An arginine sits in a greasy groove of this target, where a binder can offer it both a charge partner and oily neighbours. The target is an ECF-subfamily RNA polymerase sigma-24 factor from Bacteroidota, possibly a single domain of it. Sigma factors guide RNA polymerase to promoters.

Target: MTDLNEIELLQKLARGDSLAFAQLVNVYHHRLLHFSMHYLNNREQARDVVQDVFSVVWEDHEKFSEVKNLSSWLFTLTKNQCLKKIEYLKVRQKHANTLQYRQLEVIKDSLAQLDTSPIIFEEINKIIKQILEKLPSQSRQIFEMSRFENKKNREIAEELNISIKTVEAAVTKSLKLLRPALKHYLPIVFF

Starting design, a 64-residue minibinder: MEFDENSPEGRREKREYVLEQLQGEYFAFLASLLSQEDLGEDEAVDRLIDFIFSNRNEQYLLRQ

Predicted starting complex, target first:
Amino acid sequence: MTDLNEIELLQKLARGDSLAFAQLVNVYHHRLLHFSMHYLNNREQARDVVQDVFSVVWEDHEKFSEVKNLSSWLFTLTKNQCLKKIEYLKVRQKHANTLQYRQLEVIKDSLAQLDTSPIIFEEINKIIKQILEKLPSQSRQIFEMSRFENKKNREIAEELNISIKTVEAAVTKSLKLLRPALKHYLPIVFF
Amino acid sequence: MEFDENSPEGRREKREYVLEQLQGEYFAFLASLLSQEDLGEDEAVDRLIDFIFSNRNEQYLLRQ
Repeated sequence: MTDLNEIELLQKLARGDSLAFAQLVNVYHHRLLHFSMHYLNNREQARDVVQDVFSVVWEDHEKFSEVKNLSSWLFTLTKNQCLKKIEYLKVRQKHANTLQYRQLEVIKDSLAQLDTSPIIFEEINKIIKQILEKLPSQSRQIFEMSRFENKKNREIAEELNISIKTVEAAVTKSLKLLRPALKHYLPIVFF
Repeated sequence: MEFDENSPEGRREKREYVLEQLQGEYFAFLASLLSQEDLGEDEAVDRLIDFIFSNRNEQYLLRQ
């Protein structure tokens, strides 16, 4: 979402344009709500978080001029508001329900870990290179044409003078090797 | 943003910039996945694979 339409939206938002703000809410409200519900498991609390996020955004609209990635910024604000809400809920449960307190602590840790350090990308790159090195050379070539050069299967088939079914099979087999290796880099709340 | 890739200092600066951008982009990607109802495990992993191979900063790291 960093295309020309987003740039224009950010400029209007930075000026305090109320129609641009209404558009922002329309695009992001349900997305922020669903994100929050993974961690709060209570629609009213998630709605409060989302409302607080948009209140902060409106009050400090001039910061839109500094925003490089609108989605990342909004989800960062939402994550931080969710963390504050979880901490408040933990305090209320500390003496009343020890199991609920421990469940909230697990949820808080999962949410706090959503920000990953740069070292994870070195791990991902190493795994990808290892898997690509184990592919037969044509399968690796086909996969790289598909994913790095963004060529469609028909284009690859024509360039390599092979059947489109051969191309499809090579891509599918490569993905079958990649999936189990990479799924560990998704948040645990997905599973 | 432009970097002097003919010098070790410029290459280091570009790598650090790329990693910083990728960290933010990856968080936005994960948040987007979590914002969707009824997304299955296999579909989520396929989306991660698409992100890795379509993201320009990650492509840069993969070619290093």

The arginine is the target's Arg179. In the starting design, binder Asp46 forms a salt bridge with it, while binder Val45 and Ile49 pack alongside. Those residues belong to the binder's helix 2. Helix 1 runs past the target's Phe35, Phe75, Leu114 and Phe121, and helix 3 adds Leu62 near Ile128 and Phe148. The poses and the binding outcomes below all come from computer models, so each is a forecast, not a measurement.

What happens when two helix 1 residues change together, glutamine 23 to proline and phenylalanine 27 to leucine? Gln23 hydrogen-bonds to the backbone of the target's Thr116, and Phe27 packs on Phe75, Thr76, Lys79 and Leu114.

Prediction: the pair is strongly damaging, and the working design stays as it is. The model finds no reliable arrangement for either new residue. Proline tends to break helices, which may be the problem, though the pair doesn't separate the two changes.

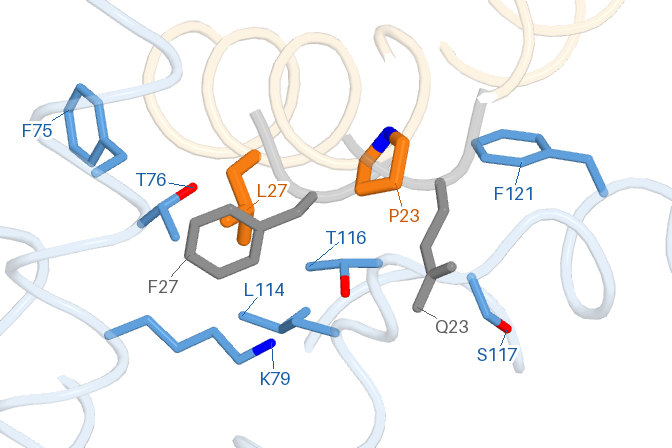
Glutamine 23 to proline and phenylalanine 27 to leucine, with the old side chains in gray, the new ones in orange and target residues including Phe75, Leu114 and Thr116 in blue. Only one of the repeated predictions is pictured each time, with dashes for its possible hydrogen bonds; the discussion ignores those that don't recur across predictions.

Can bigger aromatics serve at leucine 33 to phenylalanine, in helix 1, and aspartate 46 to tryptophan, in helix 2? Leu33 only grazes the target's Leu186 and Phe190; Asp46 holds the salt bridge with Arg179.

Prediction: this variant is a far poorer predicted binder, so it is set aside. Phe33 now packs on Phe190, and Trp46 on Phe143, Arg147, Val171 and Leu175. The whole pose shifts, however, and binder Arg15 loses its salt bridge with the target's Glu122. Tryptophan has no charge to offer Arg179, a likely part of the cost.

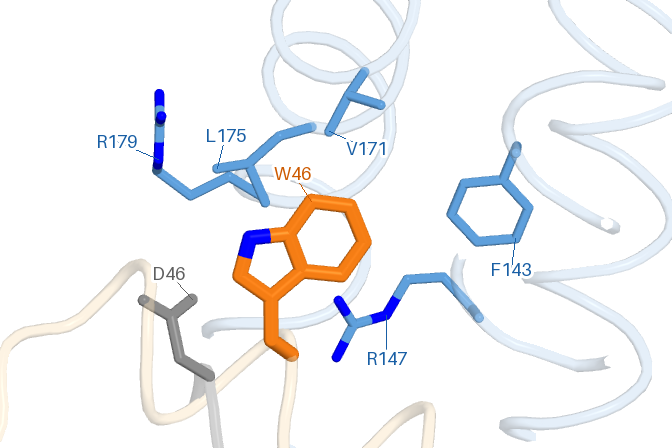
Aspartate 46 to tryptophan, shown with the target's Phe143, Arg147, Val171, Leu175 and Arg179.

How much does a buried ring matter? Phenylalanine 53 to glycine removes a helix 2 side chain that packs on the target's Ile128, Phe143, Arg147, Phe148 and Leu178. Glutamate 58 to histidine comes with it, in helix 3, where Glu58 lightly touches Phe121, Ile124 and Asn125.

Prediction: the pair is tolerated, with predicted affinity about level, and the working design is kept. Gly53 barely reaches Arg147 and Phe148, but His58 now packs on Phe121. That new aromatic contact may offset some of the loss.

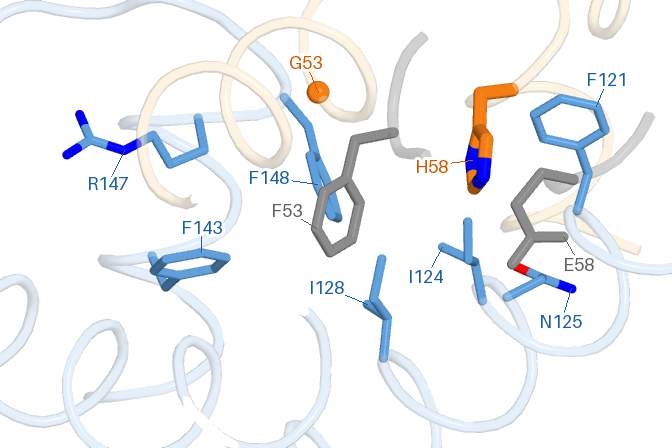
Phenylalanine 53 to glycine and glutamate 58 to histidine, near the target's Phe121, Ile128, Phe143 and Phe148.

Does helix 1 accept polar side chains on its greasy face? This variant combines phenylalanine 27 to arginine with leucine 34 to asparagine. Phe27 has the contacts described earlier, while Leu34 packs on the target's Phe35, His38, Tyr39, Leu114 and Phe190.

Prediction: the variant is expected to destabilize the complex badly, and it is not carried forward. Neither new residue has a placement the model trusts. A charged and a polar side chain probably suit these largely nonpolar surroundings poorly, but the two effects can't be told apart.

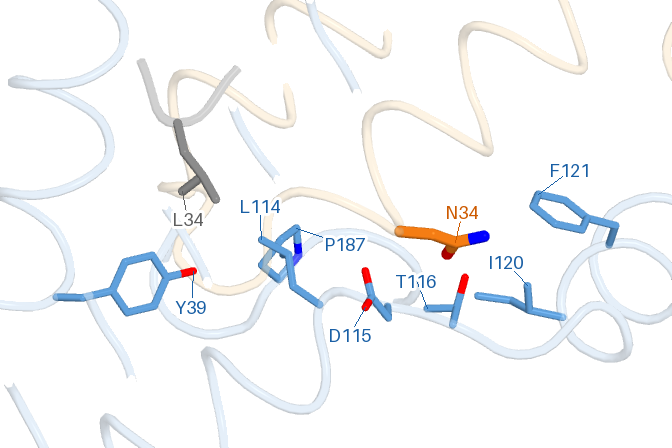
Leucine 34 to asparagine, with the variant laid onto the earlier design's pose near the target's Tyr39, Leu114 and Pro187.

What about alanine 28 to glutamate with leucine 34 to methionine, again in helix 1? Ala28 does little more than brush the target's Ser72. Leu34 has the packing just described, and its backbone also hydrogen-bonds to His38.

Prediction: the pair is advantageous, a better predicted binder, and both changes enter the working design. Glu28 forms a salt bridge with the target's Arg31, hydrogen-bonds to Ser71 and packs on Phe75. Met34 keeps Phe35, His38 and Tyr39 but gives up the other contacts. The opposite charges of Glu28 and Arg31 offer a plausible reason, though neither change is tested alone.

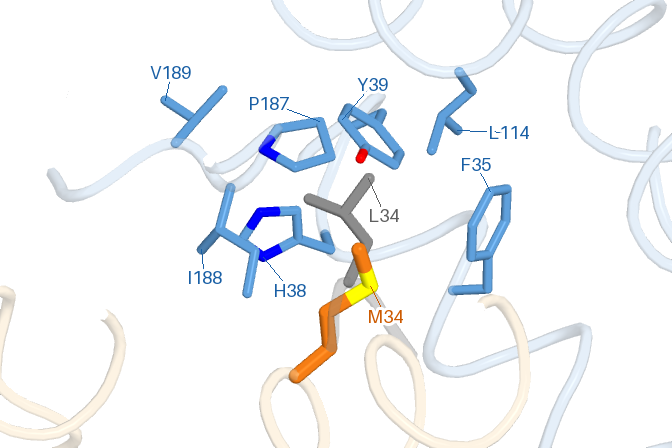
Leucine 34 to methionine, beside the target's Phe35, His38, Tyr39 and Leu114.

Do two conservative-looking swaps in helix 1 hold up? They are tyrosine 17 to tryptophan, where Tyr17 packs on the target's Lys68, and phenylalanine 27 to leucine, where Phe27 now packs on Phe35, Ser72, Phe75 and Leu114.

Prediction: predicted binding is much weaker, and the working design is unchanged. The model can't place either residue with confidence. Both replacements remain greasy, and the contacts don't explain so large a drop.

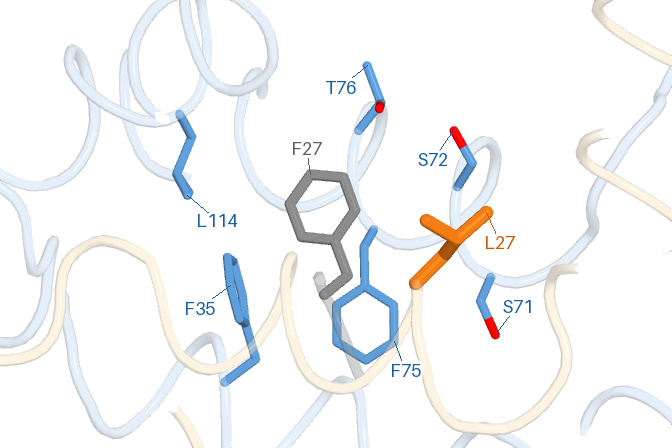
Phenylalanine 27 to leucine, with the variant laid onto the earlier design's pose near the target's Phe35, Phe75 and Leu114.

Can helix 2 take glutamate 41 to methionine and phenylalanine 53 to asparagine? Glu41 packs on the target's Lys183 and Phe190; Phe53 sits against Ile128, Phe143, Arg147 and Phe148.

Prediction: the pair is severely damaging, so neither change is kept. No dependable pose emerges. Methionine lacks the negative charge that suits Lys183, which may contribute. Losing the ring at 53 is not a sufficient explanation, since glycine there, in other company, is tolerated.

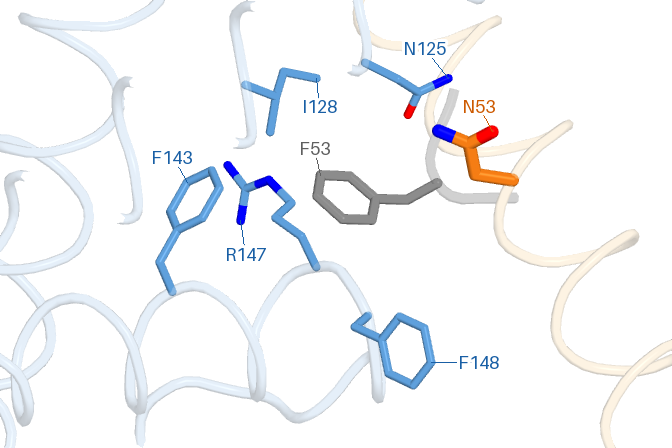
Phenylalanine 53 to asparagine, with the variant laid onto the earlier design's pose near the target's Ile128, Phe143, Arg147 and Phe148.

Is a shorter acid enough at position 41? Glutamate 41 to aspartate arrives with glycine 24 to alanine in helix 1. Glu41 touches Lys183 and Phe190, and Gly24 grazes Asn69, Ser71 and Ser72.

Prediction: predicted affinity is lower, and the working design stands. Asp41 forms a salt bridge with Lys183 but no longer packs on Phe190, perhaps because it is shorter. Ala24 touches the target just as lightly as glycine did, so the contacts give it no clear role.

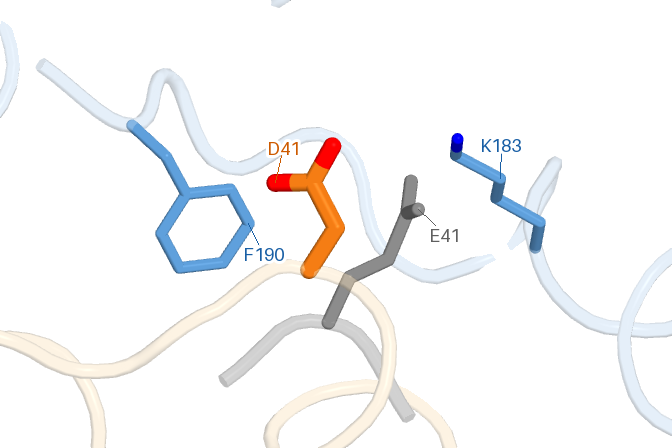
Glutamate 41 to aspartate, facing the target's Lys183 and Phe190.

What if neighbours in helix 1 trade character, leucine 30 to glutamine and alanine 31 to phenylalanine? Leu30 packs on the target's Pro187 and Ile188, and Ala31 on Phe75.

Prediction: this is a poorer predicted binder, and it is dropped. Gln30 packs on Leu114 and Pro187, while Phe31 leaves Phe75 for Arg31 and His34. A polar glutamine on a greasy patch is one possible cost, but the larger residue beside it may matter as much.

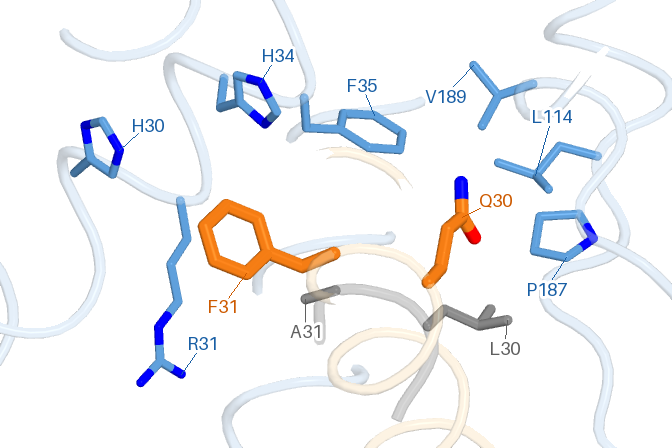
Leucine 30 to glutamine and alanine 31 to phenylalanine, near the target's Arg31, His34, Leu114 and Pro187.

Can new aromatic packing stand in for hydrogen bonds? Glutamine 21 to threonine alters a helix 1 residue that hydrogen-bonds to the backbone of the target's Lys68 and to Asn69. Arginine 56 to tryptophan alters a helix 3 residue that only skims Phe148.

Prediction: the variant is damaging, and the working design remains. Thr21 merely grazes Met1 and Asn69, while Trp56 packs on Phe121. Threonine's shorter side chain loses both hydrogen bonds, the likelier source of the decline.

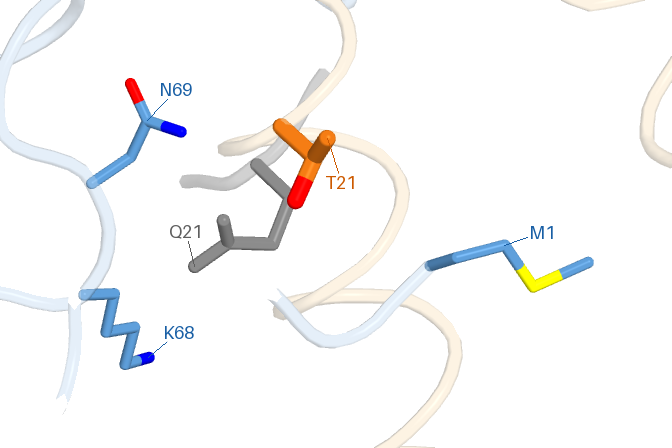
Glutamine 21 to threonine, with the target's Met1, Lys68 and Asn69.

Does tyrosine work opposite the groove's arginine? The changes are aspartate 46 to tyrosine in helix 2, where Asp46 bridges to Arg179, and leucine 22 to methionine in helix 1, where Leu22 packs on the target's Phe121.

Prediction: the variant is expected to destabilize the complex by a wide margin, and it goes no further. The model settles on no credible pose. As with tryptophan at 46, the negative charge facing Arg179 is gone, a reasonable suspect, although methionine 22 could share the blame.

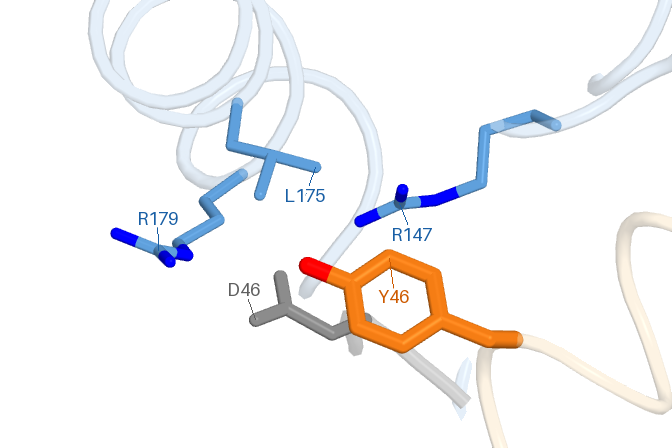
Aspartate 46 to tyrosine, with the variant laid onto the earlier design's pose near the target's Arg147, Leu175 and Arg179.

How sensitive is the interface to a single hydroxyl? Tyrosine 17 to phenylalanine removes one in helix 1, and phenylalanine 53 to tyrosine adds one in helix 2. Tyr17 packs on the target's Lys68; Phe53 packs on Ile128, Phe143, Arg147 and Phe148.

Prediction: predicted binding is far weaker, and the working design is retained. Neither residue gets a trustworthy placement. The changes are small, and the known contacts don't account for the size of the loss.

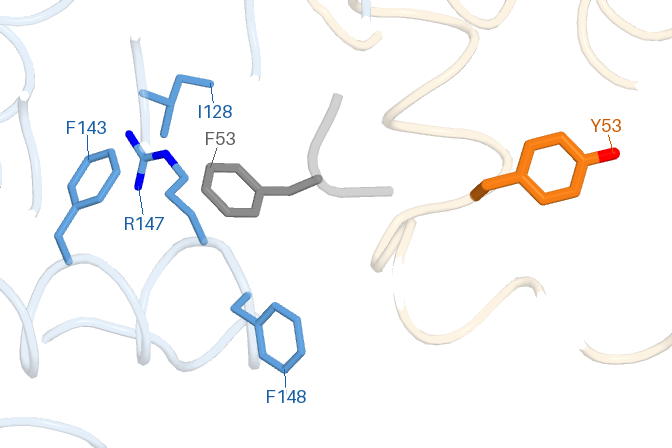
Phenylalanine 53 to tyrosine, with the variant laid onto the earlier design's pose near the target's Ile128, Phe143, Arg147 and Phe148.

Will a long, charged side chain do at leucine 48 to lysine, in helix 2? Leu48 packs on the target's Leu186. Arginine 56 to serine accompanies it in helix 3, where Arg56 has only a faint touch on Phe148.

Prediction: the pair is damaging, and the working design is not replaced. Lys48 hydrogen-bonds to the backbone of Leu186 and Pro187 and packs on Ile188, yet binder Phe27, Leu30 and Ile49 each lose a contact. Putting a charge in a largely greasy spot may outweigh the new bonds. Ser56 has no lasting contact.

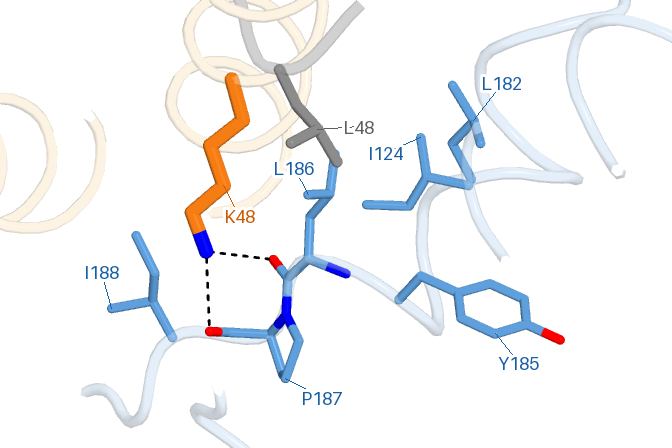
Leucine 48 to lysine, near the target's Leu182, Tyr185, Leu186 and Pro187.

What can helix 3 gain from glutamate 58 to phenylalanine, alongside glutamine 64 to asparagine at the binder's tail? Neither old residue holds a steady contact with the target.

Prediction: the pair is advantageous, with higher predicted affinity, and both changes join the working design. Phe58 packs on the target's Phe121 and Ile124, while Asn64 just grazes Lys129. A greasy ring meeting greasy neighbours is the likelier source of the gain, though the two changes arrive together.

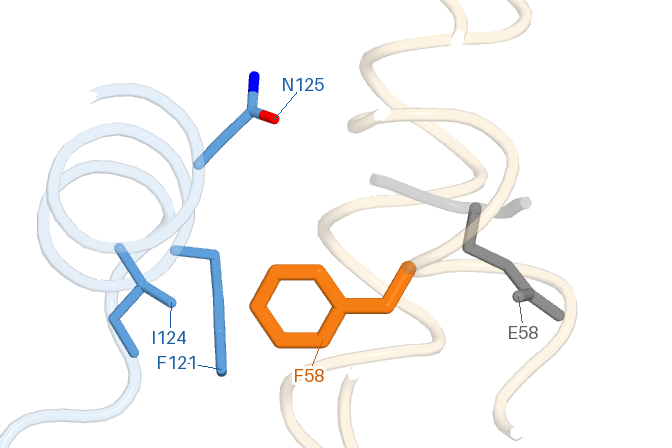
Glutamate 58 to phenylalanine, with the old binder laid onto the new pose near the target's Phe121, Ile124 and Asn125.

Would a more polar ring do as well? Phenylalanine 58 to histidine replaces the residue packed on Phe121 and Ile124, and arginine 56 to lysine changes a helix 3 neighbour with no steady contact.

Prediction: this is a poorer predicted binder, and the working design keeps Phe58 and Arg56. His58 only skims Phe121, Ile124, Asn125 and Ile128, and Lys56 still lacks a firm contact. Histidine's smaller, more polar ring probably fits this greasy site less well.

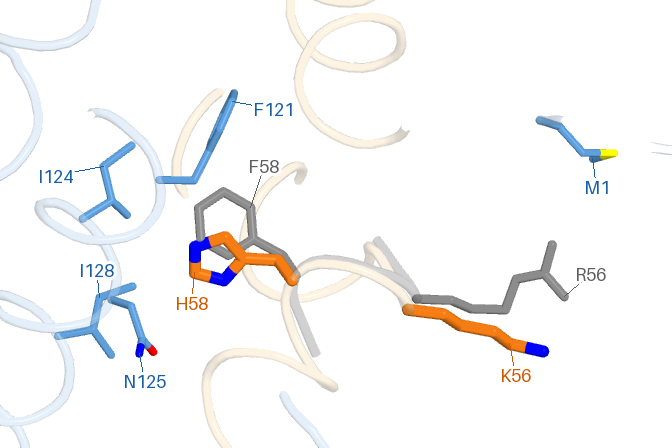
Phenylalanine 58 to histidine and arginine 56 to lysine, near the target's Phe121, Ile124 and Ile128.

Can two residues near the target's Tyr185 change at once? They are tyrosine 26 to tryptophan in helix 1 and leucine 48 to tyrosine in helix 2. Tyr26 packs on Thr116 and Phe121 and hydrogen-bonds to the backbone of Tyr185; Leu48 packs on Leu182, Tyr185 and Leu186.

Prediction: the pair is tolerated, neither better nor worse to any clear degree, and the working design is kept. Trp26 packs on Leu114, Ser117, Phe121 and Pro187, while Tyr48 hydrogen-bonds to the backbone of Tyr185. One hydrogen bond seems to replace the other, which could explain the balance.

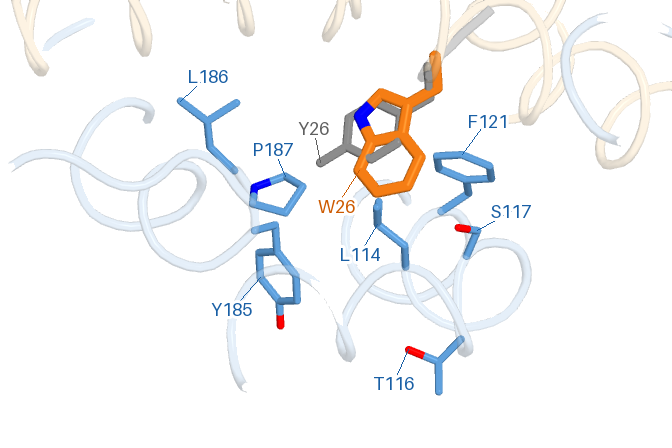
Tyrosine 26 to tryptophan, near the target's Leu114, Phe121, Tyr185 and Pro187.

Is phenylalanine 27 to methionine acceptable when tyrosine 17 to tryptophan comes too? In helix 1 of the current working design, Phe27 packs on the target's Phe35, Phe75, Leu114 and Thr116, and Tyr17 hydrogen-bonds to Asp3.

Prediction: predicted binding is essentially unchanged, so the working design stays put. Met27 keeps all four packing partners, while Trp17 loses the hydrogen bond and only brushes Thr2. Methionine is also greasy, which probably helps it fill the same role.

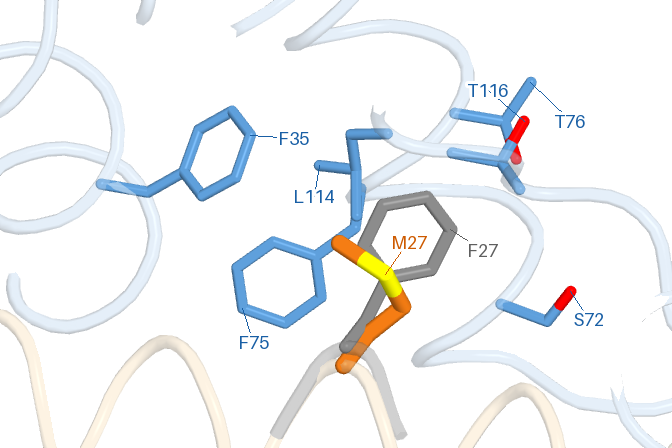
Phenylalanine 27 to methionine, near the target's Phe35, Phe75, Leu114 and Thr116.

And phenylalanine 27 to leucine, this time with arginine 63 to alanine in helix 3? Phe27 has the same four partners, and Arg63 lightly touches the target's Phe148.

Prediction: the variant is tolerated, about equal to the working design, which is not replaced. Leu27 keeps Phe75, Leu114 and Thr116 but drops Phe35; Ala63 has no steady contact. Leucine's greasy side chain appears sufficient here, so the earlier failures containing this same change must depend on their partners or on the rest of the design.

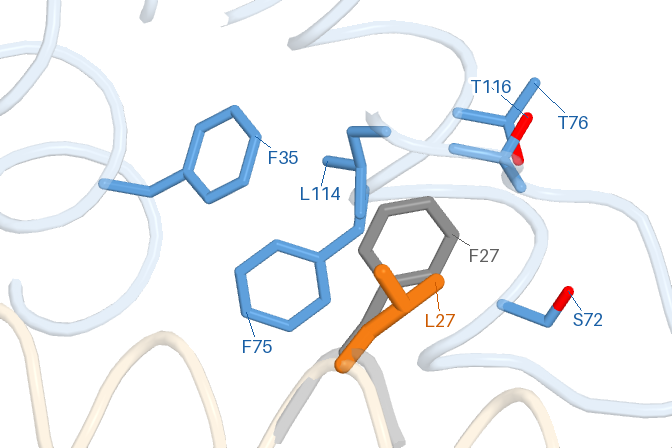
Phenylalanine 27 to leucine, near the target's Phe35, Phe75, Leu114 and Thr116.

The best design overall is therefore the one carrying Glu28, Met34, Phe58 and Asn64. It is a far better predicted binder than the starting design.

Final design: MEFDENSPEGRREKREYVLEQLQGEYFEFLASLMSQEDLGEDEAVDRLIDFIFSNRNFQYLLRN

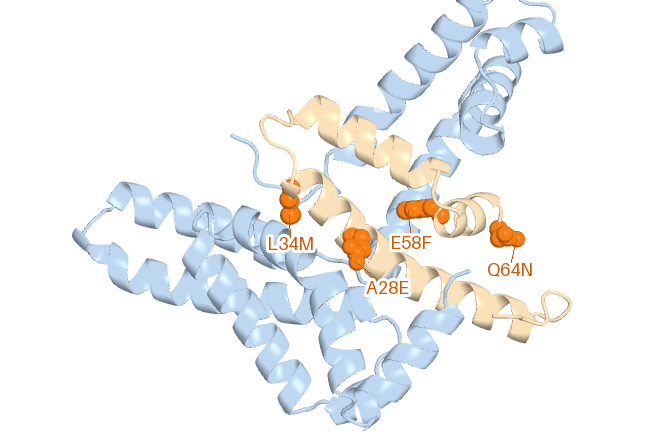
The whole final complex, with the target in pale blue, the binder in pale orange and the side chains that differ from the start as orange spheres.

What does this target want from a binder? The predictions favor a long, mostly greasy helix 1 with polar residues at chosen points. Position 27 should stay nonpolar: phenylalanine, methionine and leucine all serve in the later design, while arginine appears only in a failed pair. Position 34 favors methionine over leucine, though always in company. Glutamate at 28 suits the target's Arg31, and glutamine at 21 suits Lys68 and Asn69. Proline at 23 is best avoided.

In helix 2, aspartate at 46 is the safest partner for Arg179, since both aromatic replacements come with large predicted losses. Glutamate at 41 is favored near Lys183 and Phe190. Position 48 accepts leucine or tyrosine, but lysine looks risky. Position 53 remains puzzling: glycine passes in one pair, while asparagine and tyrosine appear in failed ones, so phenylalanine is the cautious choice.

In helix 3, position 58 favors a greasy ring against Phe121 and Ile124, with histidine a weaker substitute. Most changes here were modelled in pairs, so these preferences are leads to test one at a time, not settled rules.